The target is a bacterial AraC-type arabinose-binding/dimerisation domain-containing protein.

Target sequence: MAMPRVTQGELIDVRPLGEALRDSKSVTLMRSDHLEVVRLVLPAGKHISEHRAPGEITVQCLEGVVKFGTGAGAQLMRSGDMLFLLAGEPHWLEAVENASVLVTLYLPHGR

Starting minibinder sequence: SELEELLRIAERLQEAFRRGEVDREIVRAWFRLERRVERIMRRVDFSDPEARRLADELEDLLDWPSIIVRAWGEYFRRQQ

Predicted starting complex, target first:
């Protein structure tokens, strides 16, 4: 997977992929010392097993429908829905419809 | 086949992530898996439907999970 380089201040297009979604793959949109932003592409039925990230994350549904599971239960995310998780919180995802999701991952460093 | 072996290794490592049992050794094992996948992908016969299917499945496993593993690797590297 190619890692695009984005100059600070440069616009990143996160609009829904639309018809291109079926033929698209997940991509890292930017990465810095402290942040990584990914557009995650999930074909309908794709399940991402429960896992944990080392830092805080935000998850924003850009298009489609995603079921998002945490210890508090599962909920549906649609275009425009966003949630936040603390570091180490277990979670899983399942695409109910072809979907793309914007994930921002904090890369923690004690110094 | 080697593709099937690599998929089994990937699935086993993902169980550690599911259980919250991630450490430096799991991260290193994942990076070793990535290097093996990169090597074999150069030799896959994509005109063979079974090989293509296995390679696609393996590549999907290494897209998002690999991003998470790299984050864990950086987290461990930054600890002193």
């Amino acid at each position: 997977m190619a890692m695009p380089r984005v100059t600070q201040g440069e616009l990143i297009d996160v609009r829904p992929l639309g018809e291109a979604l079926r033929d698209s793959k997940s991509v890292t949109l930017m990465r810095s010392d402290h942040l990584e932003v990914v557009r995650l592409v999930l074909p309908a039925g794709k399940h991402i097993s429960e896992h944990r990230a080392p830092g805080e994350i935000t998850v924003q549904c850009l298009e489609g429908v995603v079921k998002f599971g945490t210890g508090a239960g599962a909920q549906l995310m649609r275009s425009g829905d966003m949630l936040f998780l603390l570091a180490g919180e277990p979670h899983w995802l399942e695409a109910v419809e072809n979907a793309s999701v914007l994930v921002t991952l904090y890369l923690p460093h004690g110094r | 086949s080697e593709l099937e072996e690599l998929l089994r290794i990937a699935e086993r490592l993902q169980e550690a992530f599911r259980r919250g049992e991630v450490d430096r050794e799991i991260v290193r094992a994942w990076f070793r898996l990535e290097r093996r996948v990169e090597r074999i992908m150069r030799r896959v016969d994509f005109s063979d439907p079974e090989a293509r299917r296995l390679a696609d499945e393996l590549e999907d496993l290494l897209d998002w999970p690999s991003i998470i593993v790299r984050a864990w690797g950086e987290y461990f590297r930054r600890q002193q």

All structures and binding outcomes here are computed predictions, and none has been checked by experiment.

Is W72A a gain-of-affinity mutation for the binder? No, predicted affinity falls sharply. In helix 3 of the binder, W72 hydrogen-bonds to the backbone of target R52 and rests against target A53 and P54. With alanine, the binder cannot be placed reliably on the target, which suggests that the large indole ring is an anchor. The starting sequence remains the working design.

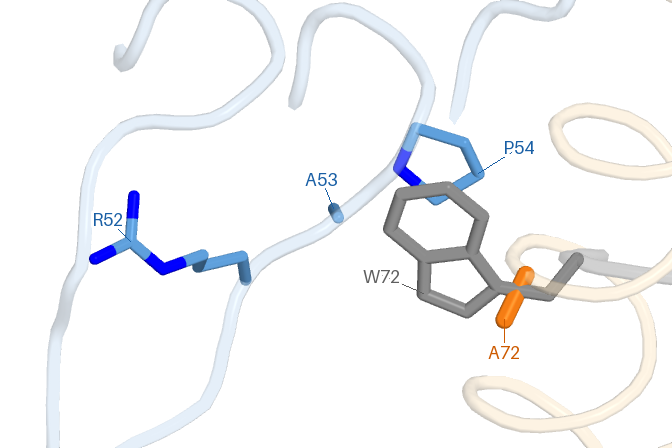
W72A is shown near target R52, A53 and P54, with the old side chain gray, the new one orange and target residues blue. These views use one predicted model apiece and draw its polar contacts as dashes; only those that persist from model to model count as bonds in the text.

Should binding with D63A be classed as increased, decreased or unchanged? Decreased, according to the prediction. Binder D63, in helix 3, has no consistent target partner, and alanine only grazes target K46. These contacts do not explain the loss. Aspartate stays.

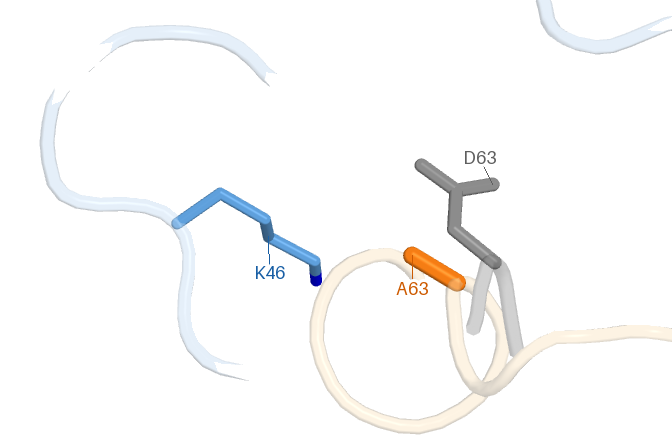
D63A is shown near target K46, with the old binder laid onto the new pose.

Where does the R78Q variant stand relative to the working design? Behind it in predicted binding. From a binder loop, R78 hydrogen-bonds to the backbones of target D33 and L107 and leans on H109. Glutamine instead touches target H109 and G110 and bonds to their backbones. The shorter, neutral side chain seems a poor substitute for arginine's reach, and it is not kept.

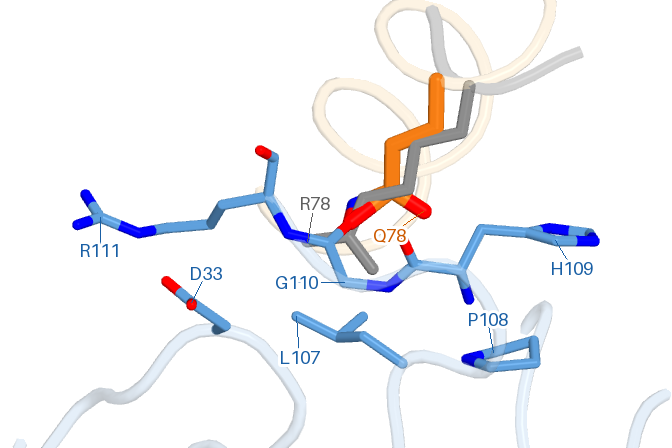
R78Q is shown with target D33 and the stretch from L107 to R111.

Would G73A likely compromise the binder's hold on the target? Unlikely; the modelled hold stays about the same. Neither glycine nor alanine at this helix 3 position makes lasting contact with the target. Alanine generally favors a helix more than glycine does, but no benefit shows here, and the working design keeps G73.

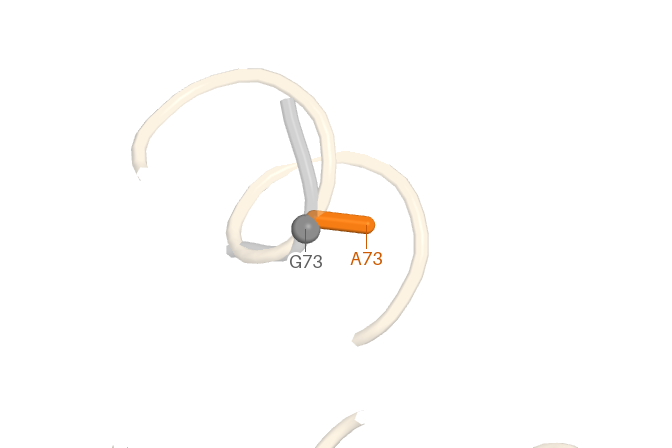
G73A is shown with no target residue close enough to draw.

How does Y75M change affinity for the target? It is predicted to leave it about unchanged. Binder Y75, in helix 3, lies against target P54 and P108, whereas methionine keeps only P54. Elsewhere, binder F17 gains a backbone-to-backbone hydrogen bond with target R52 and binder D63 a salt bridge with target K46, while binder R78 stops leaning on target H109. The gains and losses may cancel, and tyrosine stays.

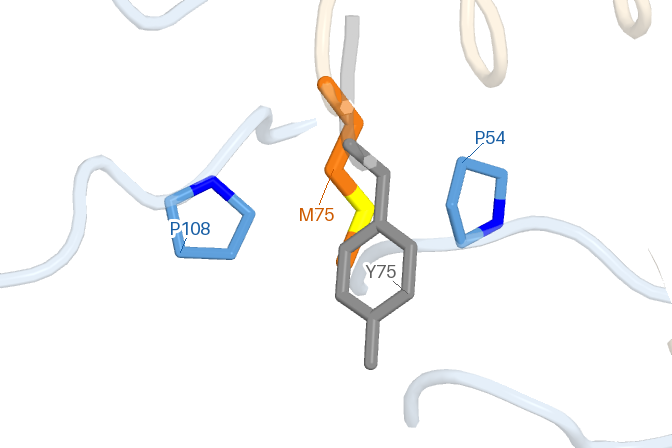
Y75M is shown beside target P54 and P108.

Is F17Q/F31D a gain-of-affinity pair? No, computed affinity is about the same. At binder position 17, in helix 1, glutamine brushes target E50, H51 and R52 much as phenylalanine does. Binder position 31, in helix 2, has no regular target contact before or after. Neither aromatic ring appears essential to the interface, and the pair is not carried forward.

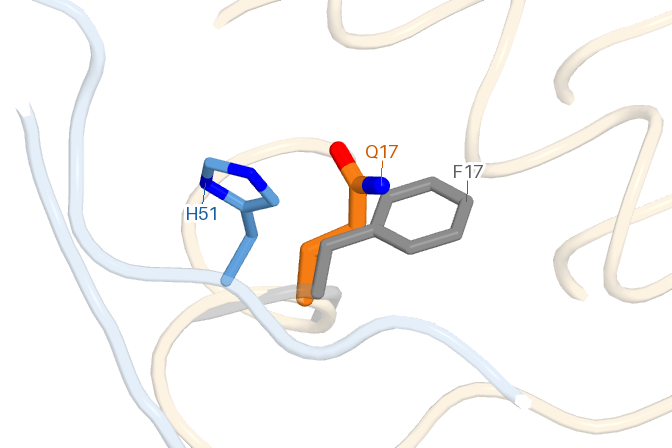
F17Q is shown near target H51.

Does F17K count as increasing binding, decreasing it or leaving it unchanged? Decreasing it, and by a large predicted margin. Binder F17 only skims target E50, H51 and R52, yet with lysine no dependable bound arrangement emerges. Since neutral glutamine is tolerated in F17Q/F31D, the positive charge is a likelier cause than the missing ring. F17 stays.

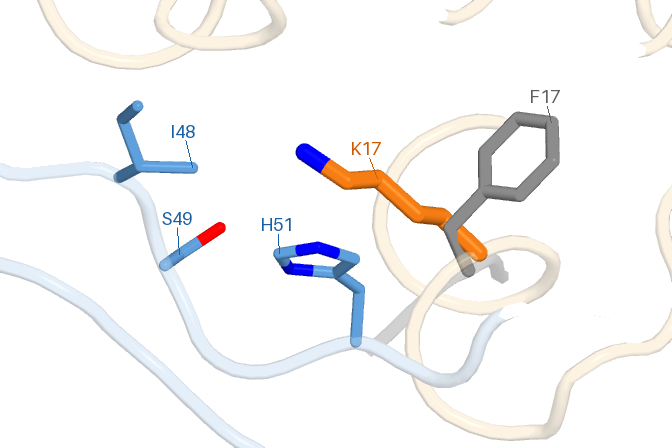
F17K is shown with target I48, S49 and H51.

Where does Q14I place the binder relative to the working design? Ahead in predicted binding. Binder Q14, in helix 1, has no persistent target contact, while isoleucine lightly touches target S49. A nonpolar side chain may suit this edge of the interface, though so faint a contact hardly explains the gain. Q14I enters the working design.

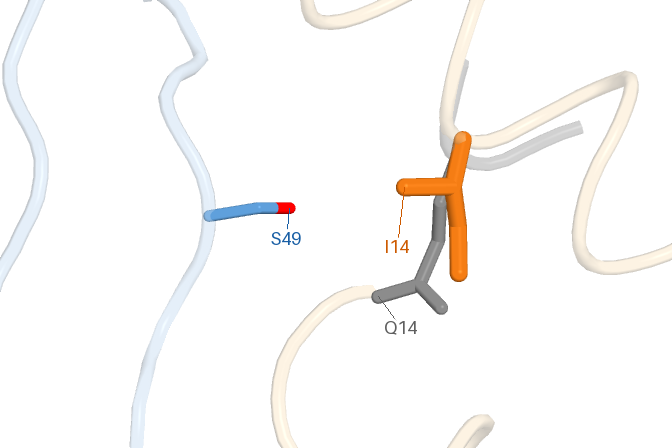
Q14I is shown next to target S49.

Would E74K/Y75D be likely to loosen the binder's hold? Yes, the predicted hold weakens. In helix 3, binder E74 forms a salt bridge with target R31; lysine touches target R31 and L107 but brings like charges together. Aspartate at binder position 75 gives up tyrosine's packing against target P54 and P108, merely brushing P108 and G110.

Binder W72 also loses its hydrogen bond and packing with target R52, and binder R78 its bond to target D33, although binder F17 gains a backbone bond to target R52. Repulsion and lost packing are both plausible causes, but their shares cannot be separated. Neither mutation is kept.

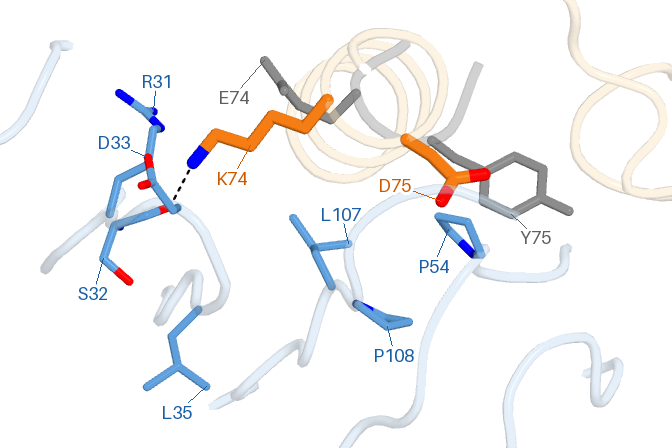
E74K/Y75D is shown with target residues including R31, D33, P54, L107 and P108.

What does D63F do to affinity? It is expected to raise it. In the working design, binder D63 only grazes target S26, whereas phenylalanine settles against target S26, V27, V38 and L40. Neighboring binder W64 gains packing with target V38 and L40 and a hydrogen bond to H51, while binder I67 loses touch with target M1. Covering this largely nonpolar patch probably accounts for the gain. D63F joins Q14I in the working design.

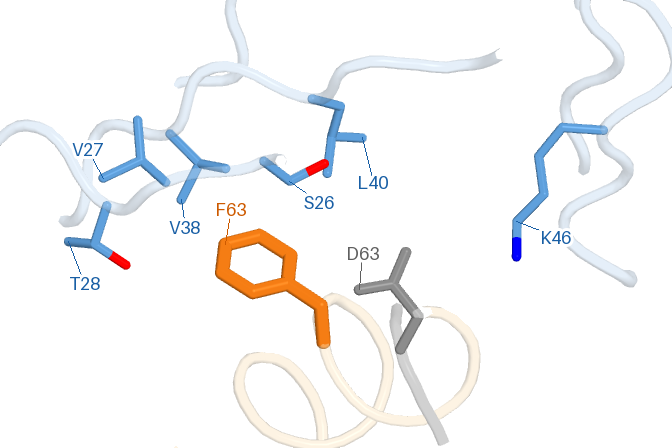
D63F is shown with target S26, V27, T28, V38, L40 and K46.

Does F63E/E74T bring a gain in affinity? Yes, predicted affinity improves. Glutamate at binder position 63 gives up phenylalanine's wider packing but stays against target S26, hydrogen-bonding to its backbone and side chain. Binder E74 has no stable partner in the current working design, while threonine hydrogen-bonds to target R31.

Binder R70 also gains a hydrogen bond to target T28, and binder W64 loses the contacts it acquired with D63F. The new polar bonds may outweigh the lost packing, but neither mutation can be credited alone. The working design now carries I14, E63 and T74.

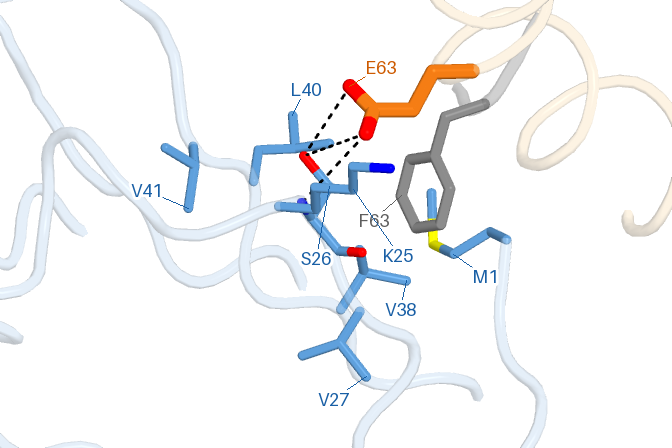
F63E is shown with target residues including K25, S26, V27, V38 and L40.

Is binding with R18A/P65Y increased, decreased or unchanged? Decreased, as modelled. Binder position 18, in helix 1, keeps its hydrogen bond to target R52, a backbone interaction that alanine can also make. In helix 3, binder P65 has no regular contact, while tyrosine meets target I48 and H51 and bonds to the backbone of S49. Binder W64 adds packing with target L40 and V103 and a bond to H51. These extra contacts leave the decline unexplained, and the pair is dropped.

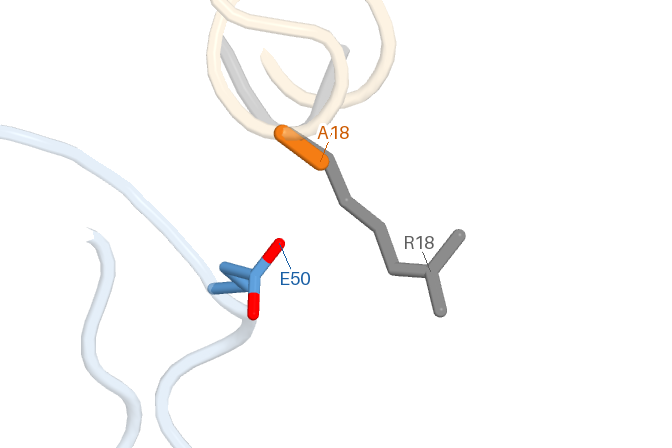
R18A is shown near target E50.

How does the D60Q variant stand against the working design? About level in predicted binding. Binder D60, in helix 3, forms a salt bridge with target K46, which glutamine reduces to a glancing touch. The bridge apparently adds little, as is common for charge pairs exposed to water. D60 is retained.

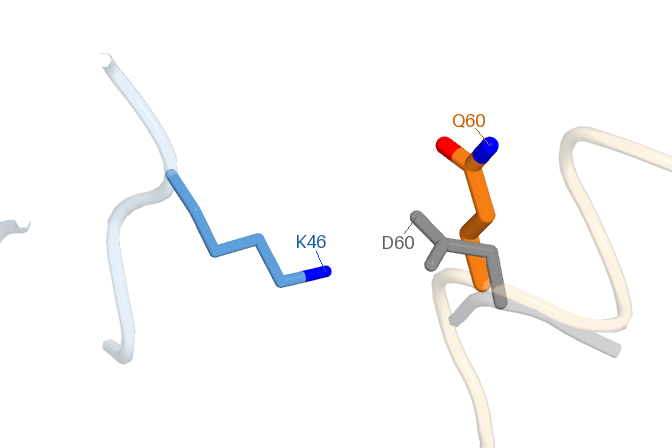
D60Q is shown beside target K46.

Is D56E likely to undermine the hold on the target? No, the computed hold is much the same. The mutation lengthens an acidic side chain in binder helix 3 without altering its charge, and neither version engages the target consistently. The working design keeps D56.

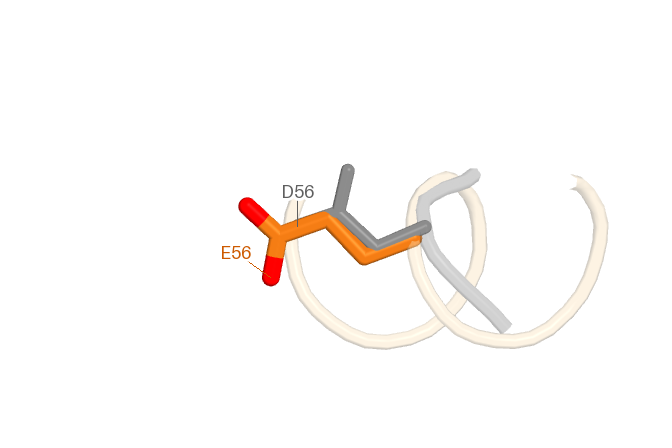
D56E is shown with no target residue near enough to include.

How does D60Q/P65Y affect affinity? It is predicted to lower it. Binder position 60 trades its salt bridge with target K46 for a backbone hydrogen bond, and binder Y65 bonds to the backbone and side chain of target S49, where proline has no lasting contact. Binder R18 gains a bond to target S49 and binder W64 reaches target L40, but binder E63 loses its bond to the side chain of target S26.

Because D60Q alone is about neutral, P65Y is the likelier cause, perhaps because replacing proline alters how helix 3 sits. Both mutations are set aside.

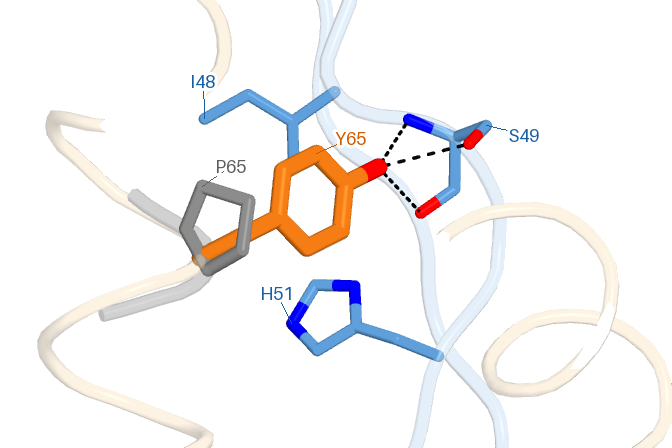
P65Y is shown with target I48, S49 and H51.

Is F17Y a mutation that gains affinity? No, it reduces predicted affinity. Tyrosine turns phenylalanine's faint contacts into packing and a hydrogen bond with target H51. Binder R18 also meets target S49, and binder W64 meets target V38 and L40. However, binder R70 loses its bond to target T28, and binder W72 its packing against target R52. Accommodating the hydroxyl may cost more useful contacts elsewhere, and F17 stays.

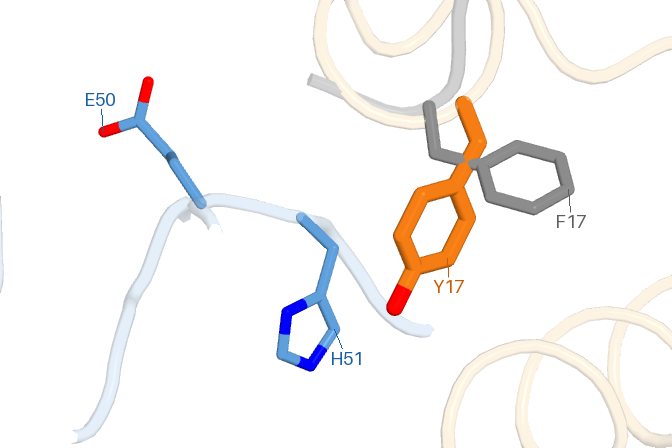
F17Y is shown near target E50 and H51.

Which describes binding after R70Y: increased, decreased or unchanged? Decreased, in the prediction. From helix 3, binder R70 touches target M3, hydrogen-bonds to T28 and forms a salt bridge with E36, despite lying near the like-charged target R31. Tyrosine instead rests on target R31 and L107, and binder T74 loses its bond to target R31. The polar network seems worth more than relief from the repulsion, so arginine remains.

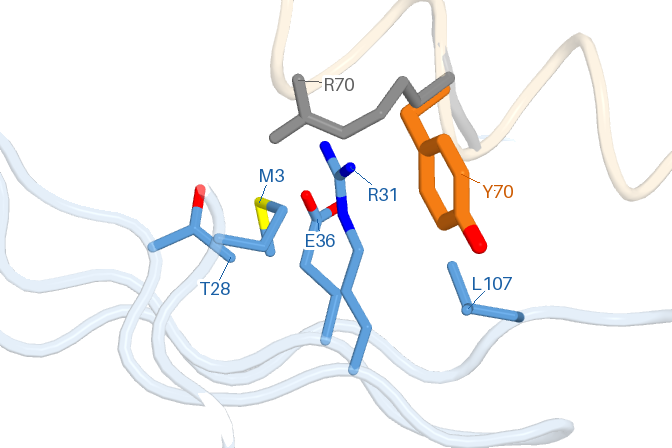
R70Y is shown with target M3, T28, R31, E36 and L107.

Where does the E63R variant rank beside the working design? Far behind in predicted binding. Arginine touches target K25 and S26 but lacks glutamate's hydrogen bonds to S26, and its positive charge sits close to that of K25. Binder T74 also loses its bond to target R31, while binder W64 gains contacts with target L40 and H51. Repulsion and lost hydrogen bonds probably combine here, and E63 is kept.

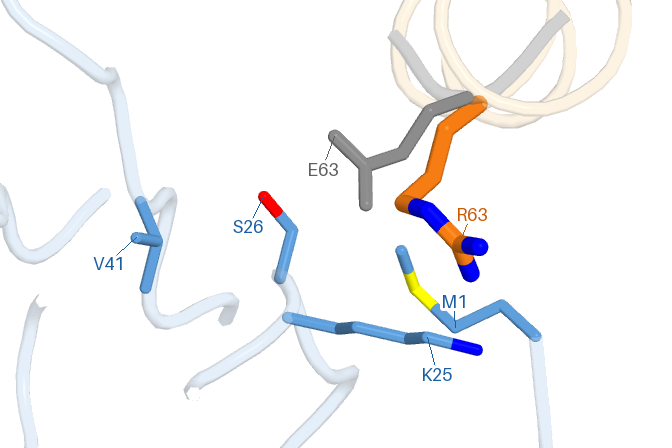
E63R is shown with target M1, K25, S26 and V41.

Would F17K/W64T likely compromise the binder's hold? Yes, the predicted hold is far weaker. Binder K17 retains only a light touch on target H51, losing those on E50 and R52. In helix 3, binder W64 lies against target I48 and H51, while the smaller threonine reaches only I48. F17K is already very damaging alone in an earlier background, so the cost of W64T cannot be judged. Neither is adopted.

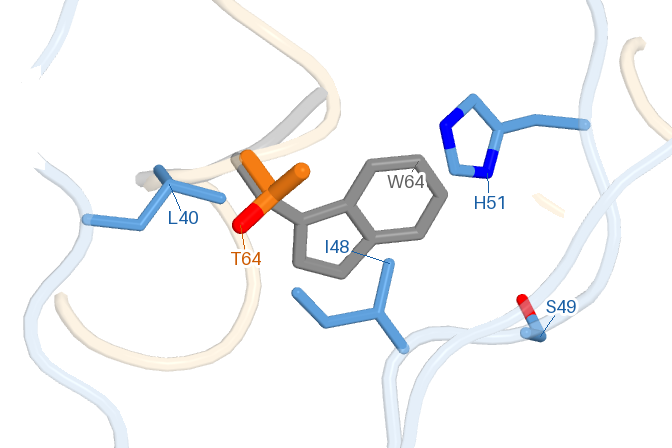
W64T is shown with target L40, I48, S49 and H51.

The best design overall carries Q14I/D63E/E74T relative to the start. It is predicted to bind far better than the starting minibinder, and its interface is modelled with confidence.

Final sequence: SELEELLRIAERLIEAFRRGEVDREIVRAWFRLERRVERIMRRVDFSDPEARRLADELEDLLEWPSIIVRAWGTYFRRQQ

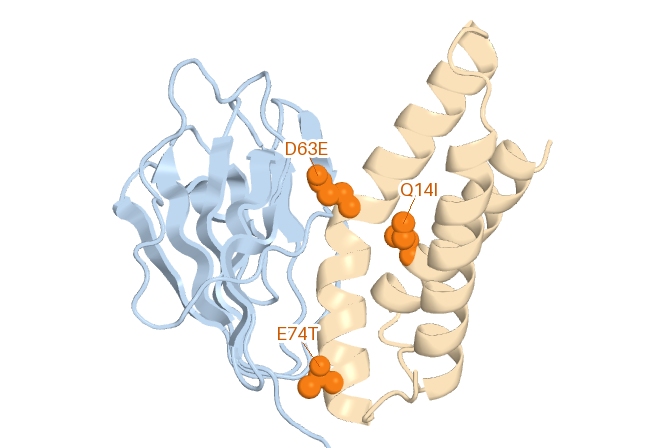
The final complex is shown with the target pale blue, the binder pale orange and the side chains changed by Q14I/D63E/E74T as orange spheres.

For this target, the predictions favor an interface carried mainly by binder helix 3, with a nonpolar core and well-matched polar groups beside it. Tryptophan at binder position 72 appears to anchor the target loop from R52 to P54. Binder W64, I67, I68, A71 and Y75 extend the packing over target residues including V38, I48, H51, P54 and L105, with methionine tolerated at binder position 75.

Around that core, the predictions favor arginine at binder position 70, facing target T28 and E36, and the combination of binder E63 and T74, which hydrogen-bond to target S26 and R31 respectively. Phenylalanine at binder position 63 also improves on aspartate, apparently through packing. Isoleucine is preferred to glutamine at binder position 14. Arginine outperforms glutamine at binder position 78 in the starting design, though it is not among the final contacts, and the salt bridge from binder D60 appears dispensable.

The predictions argue most strongly against cutting binder W72 down to alanine or placing a positive charge at binder position 17 or 63. They also disfavor alanine at 63, tyrosine at 17 or 70, the E74K/Y75D pair and probably tyrosine in place of binder P65. Several of these add contacts yet lower predicted affinity, so each new contact has to be weighed against what it disturbs.